Q: The target is a tail assembly chaperone from Faecalicoccus, possibly one domain of it.

Target sequence: MKAIELTINGEVYKLVAGFGFLREINSKAKVQLDDIKQEKKVGMTLYFASLIDGDVEALADVIDMLNKGQTPRLKRSDVEDYIVDDDTDIDALFKTVIDFLSQANVSKKAMETLRGTMDQSKANQ

Starting minibinder: NPIIIKVPKKTYKEIYEKFIDDMEEALKNLSEEEFEKNEKERDEFIEMILEMEREFIKKLKEANKKQ

A model of the two together, with the target as the first chain:
């Protein structure tokens, strides 16, 4: 679950959703409230939304971040070329990346929501 | 440099609470036993949750544009 493989141009690359990936992707976007001292990291949620919308730049960013620290290392340009290649099944690539990330993210969010929402509903107020 | 979405604190709280309320309602309608038994229902639930996350981001972006 924390790792999958992609084959790009005949080479196999590892994609790993480890702590370094989670830290990096979450830092990519922030919500700033009225007070600049208060920020909420929303990078993971933003990239999910972008992937669901079919944003190919988001797809390239996510694959690049997932491969960081792995051997062999993908070149960003090779990811981009693969994405625009007419022979690439881009819908399958989006599905692979979304499914990989969603299993861990959705399970965690579902549990946090159930626990937090039940408490918040009672203290709603 | 990170993407920055500026949202008034009150507006963020309203959007977030709506998102959480929708999530809670979805969880109430799902049996944990059926969720474990039925892979298709599990996949449909995951898709619904992802759509709620997409809507949450969309509302934040809309609130940012109105400023």
């Amino acid at each position: 679950m924390k790792a999958i493989e992609l084959t790009i141009n005949g080479e196999v690359y590892k994609l790993v959703a480890g702590f370094g990936f989670l830290r990096e992707i979450n830092s990519k976007a922030k919500v700033q409230l009225d007070d600049i001292k208060q920020e909420k990291k929303v990078g993971m949620t933003l990239y999910f939304a972008s992937l669901i919308d079919g944003d190919v730049e988001a797809l390239a960013d996510v694959i690049d971040m997932l491969n960081k620290g792995q051997t062999p290392r993908l070149k960003r340009s090779d990811v981009e070329d693969y994405i625009v290649d007419d022979d690439t099944d881009i819908d399958a690539l989006f599905k692979t990346v979304i499914d990989f990330l969603s299993q861990a993210n959705v399970s965690k969010k579902a549990m946090e929501t159930l626990r937090g929402t039940m408490d918040q509903s009672k203290a709603n107020q | 440099n990170p993407i920055i979405i500026k949202v008034p604190k009150k507006t963020y709280k309203e959007i977030y609470e709506k998102f959480i309320d929708d999530m809670e309602e979805a969880l109430k309608n799902l049996s944990e036993e059926e969720f474990e038994k039925n892979e298709k229902e599990r996949d449909e639930f995951i898709e619904m949750i992802l759509e709620m996350e997409r809507e949450f981001i969309k509302k934040l972006k809309e609130a940012n544009k109105k400023q």

A: The structures and binding effects here are all model predictions, so experiments might show something different.

Q: How do the binder mutations K9A, M23I and E47L together change affinity for the target?

A: They probably raise it, and this variant becomes the reference, the best design so far and the one that further mutations build on. In the binder's first helix, K9 lies against target L33 and makes a backbone hydrogen bond to D34. A9 keeps L33, adds target I36 and bonds to D35 instead, so a small nonpolar side chain may suit this spot. I23 only grazes target T113, as methionine does, and position 47 makes no lasting contact either way. No single mutation can be given the credit.

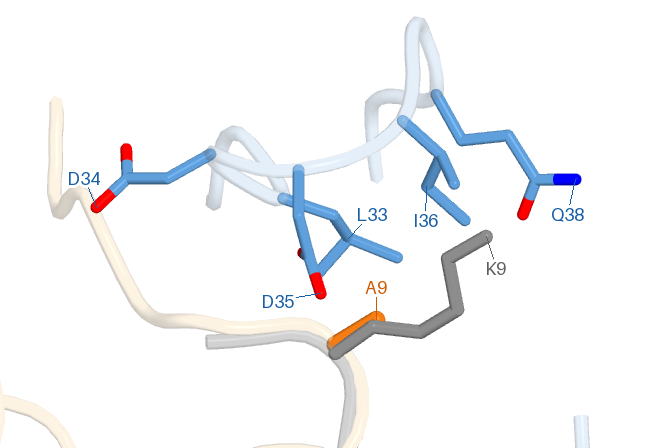
K9A near target L33, D34, D35 and I36, with the old side chain gray, the new one orange and the target's residues blue. Only one of the repeated predictions is pictured each time, with dashes for its possible hydrogen bonds; a bond that most other predictions lack is treated as absent in the text.

Q: What does L50G do to complex formation?

A: Complex formation is predicted to be favored, so G50 is kept. In the third helix, L50 presses against target F48, I52, S102 and V106, whereas glycine merely skims F48, A49 and I52. Some packing elsewhere is lost, but binder E39 and D43 gain salt bridges to target K95, although D43 also nears the like-charged target D99. Removing bulk may let the helix settle into a better position.

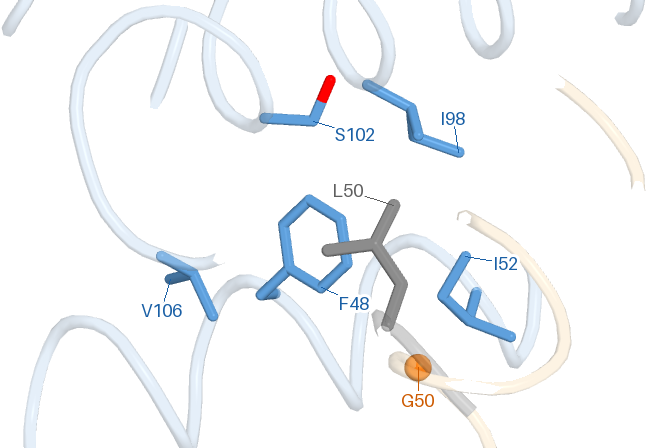
L50G beside target F48, I52, S102 and V106.

Q: After Y12D, does the binder bind more or less avidly?

A: Far less avidly, the predictions suggest, and the reference stands. Binder Y12 rests on target V31, L33 and K40. With aspartate there is no reliable placement of the binder, so its contacts cannot be described. A short, charged side chain is presumably a poor substitute for a ring covering this largely nonpolar patch.

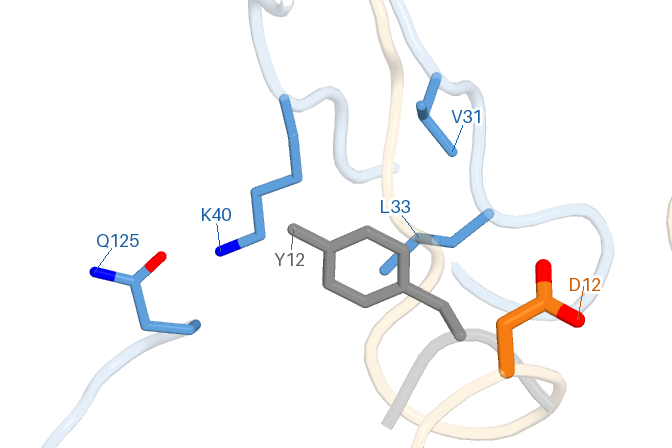
Y12D, overlaid on the reference pose, with target V31, L33 and K40.

Q: Would E32N compromise the binder's hold on the target?

A: Unlikely; the predicted hold stays about the same, and the mutation is not adopted. Neither glutamate nor asparagine at this second-helix position touches the target consistently, which may be why removing the charge matters little.

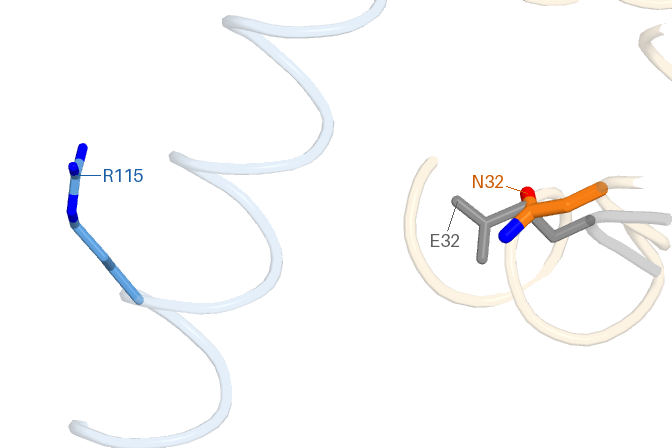
E32N, shown with target R115.

Q: Is the V7L variant worse at binding than the reference?

A: No, it is predicted to be better, and it becomes the reference. On the binder's strand, V7 makes backbone hydrogen bonds with target Q32 and D34. L7 keeps only the Q32 pairing but now leans on target V31. The longer side chain plausibly reinforces the paired strands with hydrophobic contact.

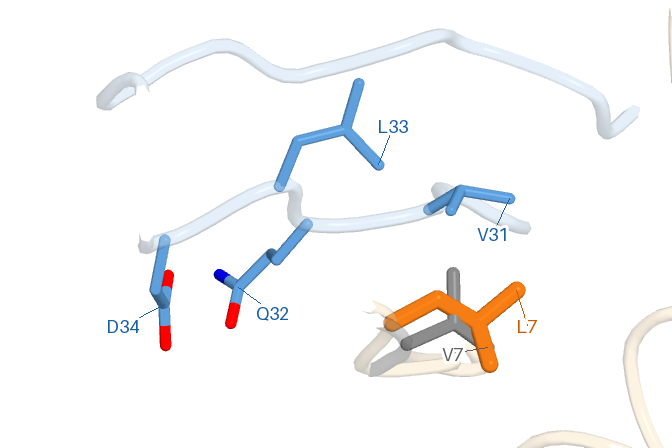
V7L alongside target V31, Q32, L33 and D34.

Q: Any binding benefit from E53W?

A: None. It is predicted to be a large liability and is dropped. Binder E53, in the third helix, sits against target T45 and hydrogen-bonds to N105. Tryptophan keeps T45, gives up the bond and reaches target F48, which binder I46 no longer touches. Binder E17 and I20 gain contacts with target Q125 and M118, respectively, but the bulky ring may disturb how the third helix lies.

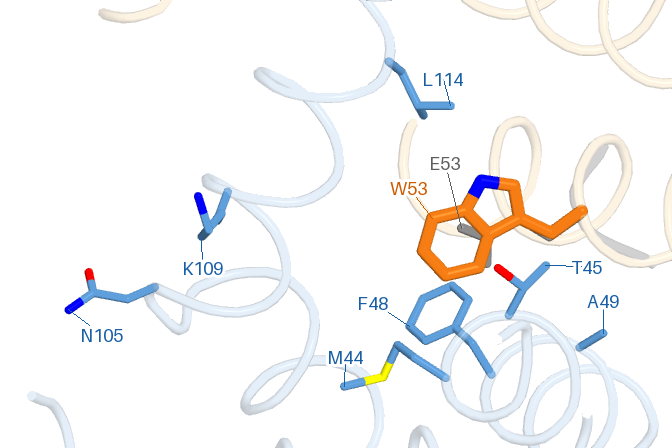
E53W among target T45, F48, A49 and N105.

Q: How does E53A, at the same position, change affinity?

A: It probably raises it, and A53 is carried forward. Alanine also gives up the bond to target N105, so that bond looks dispensable. It only brushes target T45, F48 and A49, while binder F56 gains target V42. Binder I46 again loses target F48, and binder R54 loses its packing against target D53. Since the I46 contact goes in both variants, size is the likelier explanation for tryptophan's result.

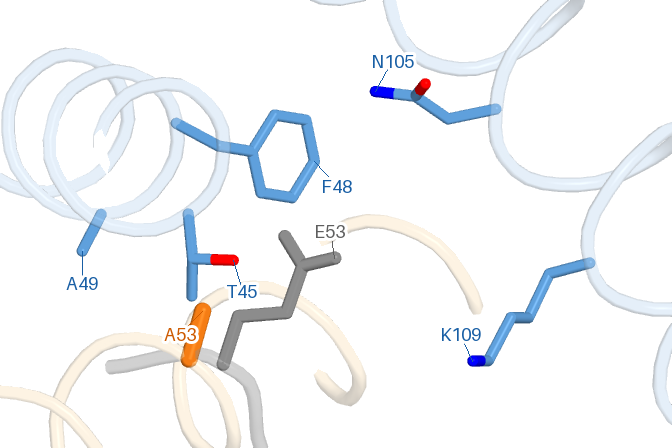
E53A with target T45, F48, A49 and N105.

Q: What is the outcome of L27Y, I46L and K58D for complex formation?

A: It is predicted to be favored, and all three join the reference. In the first helix, L27 has no lasting contact, whereas Y27 hydrogen-bonds to the backbone of target N105. In the third, L46 meets target S102 as isoleucine does, and position 58 stays off the interface. Binder E39 gains packing against target K95, though binder R42 now brings a like charge near that lysine. The new hydrogen bond may help, but its effect is not isolated.

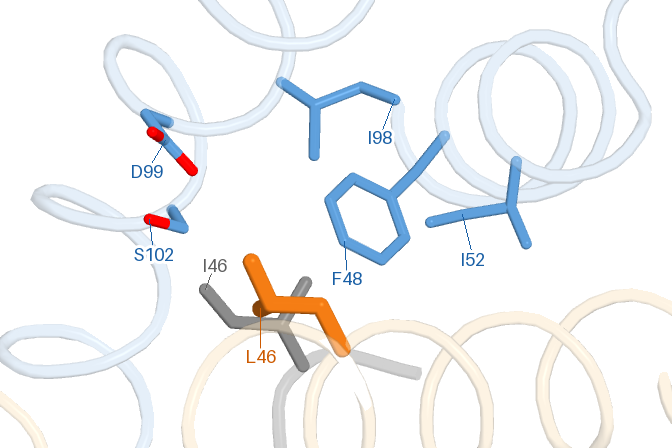
I46L near target F48, I98, D99 and S102.

Q: After E39D, is binding more or less avid?

A: Apparently neither; predicted binding is about unchanged, so E39 stays. This third-helix glutamate lies along target K95 and forms a salt bridge with it, while the shorter aspartate hardly reaches it. That bridge therefore seems to contribute little by itself.

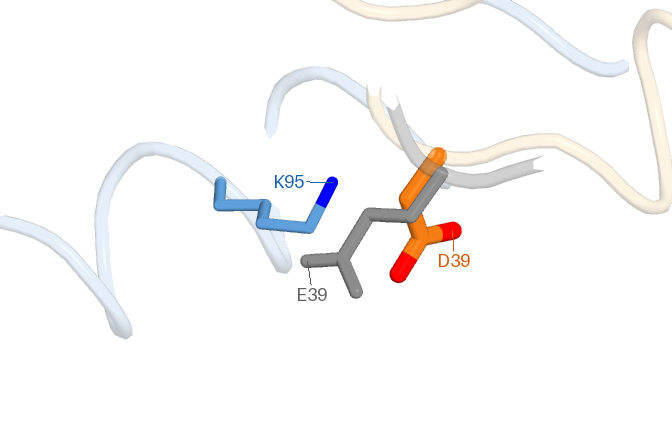
E39D next to target K95.

Q: Would D21T, G50A and F56Y together compromise the hold?

A: Yes, they are expected to weaken it greatly, and none is kept. Position 21, in the first helix, has no regular partner before or after. A50 presses on target I52 where glycine only skims the surface, and Y56 loosens the contact that F56 makes from the third helix with target V42 and T45. Binder E32 gains target K108, but binder L7, F19 and E39 lose packing with target V31, T45 and K95, respectively. Either the added methyl or the added hydroxyl could be shifting the binder; this variant cannot separate them.

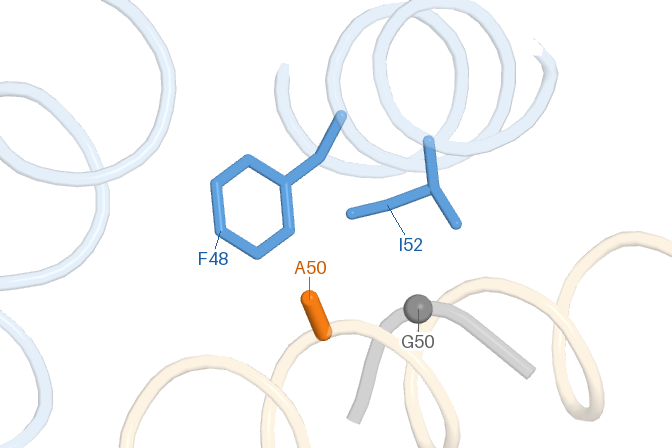
G50A beside target F48 and I52.

Q: Is the F19H variant worse at binding than the reference?

A: Yes, it is predicted to be worse, so F19 remains. From the first helix, phenylalanine rests against target T45, while histidine finds no stable contact. The smaller, more polar ring probably fills this space less well.

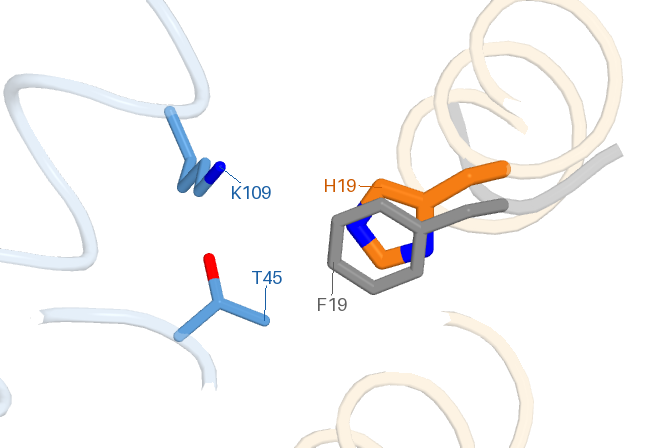
F19H with target T45 and K109.

Q: Any binding benefit from F35V, R42Y and A53V?

A: None. The set carries a heavy predicted penalty and is discarded. In the second helix, V35 loses the light touch of F35 on target V106. In the third, R42 has a salt bridge to target D99 and sits near the like-charged K95, whereas Y42 just grazes target Q103. V53 adds target T45 to alanine's contact with A49, while binder L7, F19 and I49 come away from target V31, T45 and F48, respectively. Crowding at binder position 53 would fit the tryptophan and alanine results, but the other mutations may share the blame.

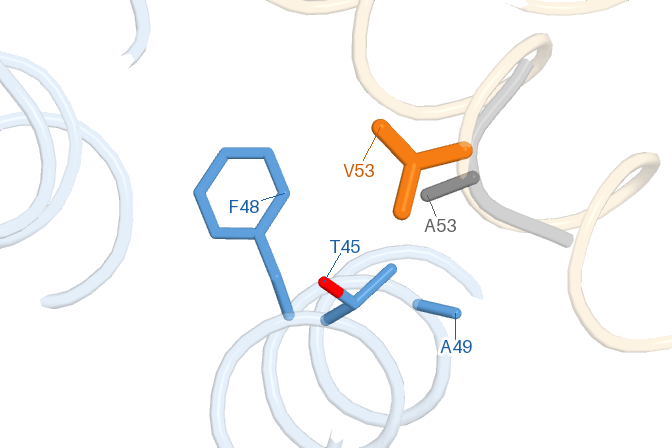
A53V near target T45, F48 and A49.

Q: How do I5A, N29G, E41K and I49V change affinity?

A: They probably raise it, giving a new reference. On the strand, A5 retains the contact of I5 with target V31 and its backbone bond to Q32, but not the one to K30. Binder P2 and I4 now pair with the backbone of target K30, binder I3 gains target Q32, and contacts with target K28 and A29 fall away. In the third helix, V49 meets target F48 as isoleucine does. Position 29, in a loop, and position 41, in the third helix, remain out of contact. The rearranged strand pairing could explain the gain, though no mutation is tested alone.

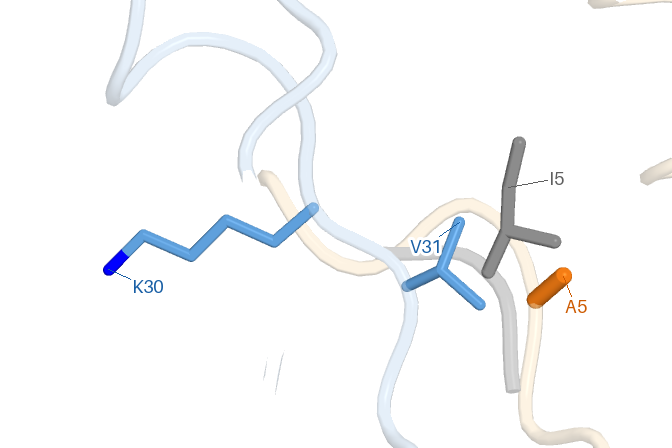
I5A beside target K30 and V31.

Q: What does E32K do to complex formation?

A: It is predicted to leave it essentially unaffected, and the reference is retained. Binder E32 now lightly touches target S107 and K108, while lysine has no consistent contact. Together with E32N, this suggests that charge matters little at this position.

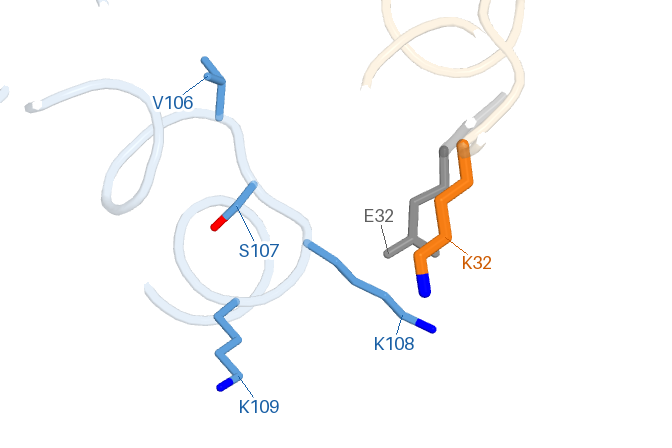
E32K with target V106, S107, K108 and K109.

Q: After D43W, does the binder bind more or less avidly?

A: Neither, it seems; modelled binding is about the same, and D43 stays. This third-helix aspartate forms a salt bridge with target K95 but lies close to the negative D99. Tryptophan instead spreads over target K95, I98 and D99. Binder R42 gains a bridge to target D99 and binder L47 meets target I52, while binder E24 loses its bridge to target R115. The gains and losses may simply cancel.

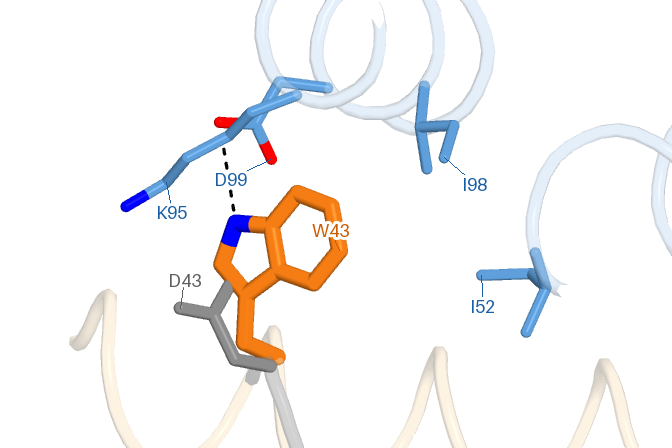
D43W among target I52, K95, I98 and D99.

Q: Would Y12E, I20K, Y27I and L60R compromise the hold?

A: Yes, the predicted hold is far weaker, and the reference stands. In its first helix, Y12 covers target V31, L33 and K40, I20 brushes target R115, and Y27 now rests on target M111. In its third, L60 also meets target V31. The variant cannot be placed on the target with confidence. Putting charges around target V31 is a plausible cause, echoing Y12D, but the individual effects are unknown.

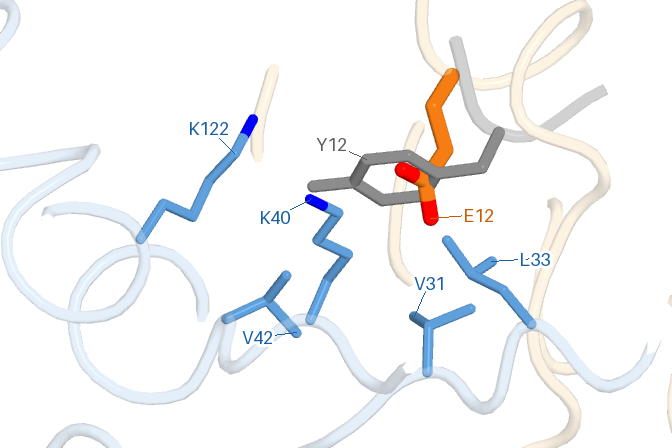
Y12E, overlaid on the reference pose, with target V31, L33, K40 and V42.

Q: Which design is best overall?

A: The one carrying I5A, V7L, K9A, M23I, L27Y, N29G, E41K, I46L, E47L, I49V, L50G, E53A and K58D. It is predicted to bind far better than the start, with a confidently modelled interface.

Final sequence: NPIIAKLPAKTYKEIYEKFIDDIEEAYKGLSEEEFEKNEKKRDEFLLMVGEMAREFIDKLKEANKKQ

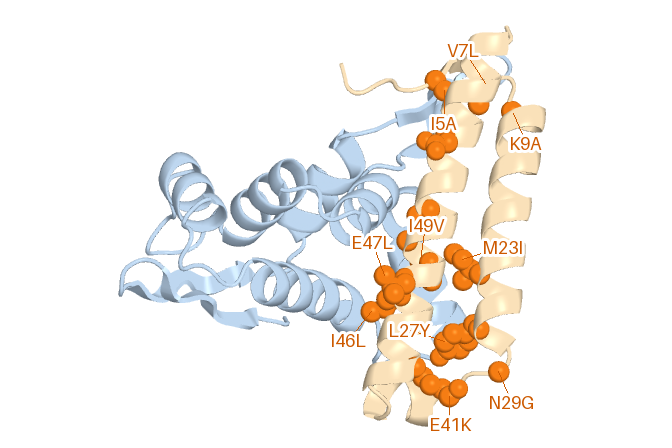
The whole final complex, with the target pale blue, the binder pale orange and the side chains that differ from the start as orange spheres.

Q: What does this target want from a binder?

A: The predictions favor a binder whose residues 2 to 7 pair with the backbone of target K30 and Q32. Around that pairing, binder A5, L7, A9, Y12 and L60 cover the nonpolar patch of target V31, L33 and I36. Single mutations support leucine over valine at 7 and tyrosine over aspartate at 12.

They also favor a mostly hydrophobic face against target V42, T45, L46, F48 and A49, supplied by binder F19, L46, V49, F56 and I57. Within that face, small residues do best at binder positions 50 and 53, namely glycine and alanine. Binder I23 and Y27 add contact with target M111. Salt bridges link binder E24 to target R115, binder R54 to target D53, and binder E39 and D43 to target K95, though either of the last two can be replaced at little predicted cost.

On the binder, the predictions argue against an acidic residue at 12, histidine at 19 and bulk at 50 or 53, while position 32 tolerates negative, neutral and positive side chains alike.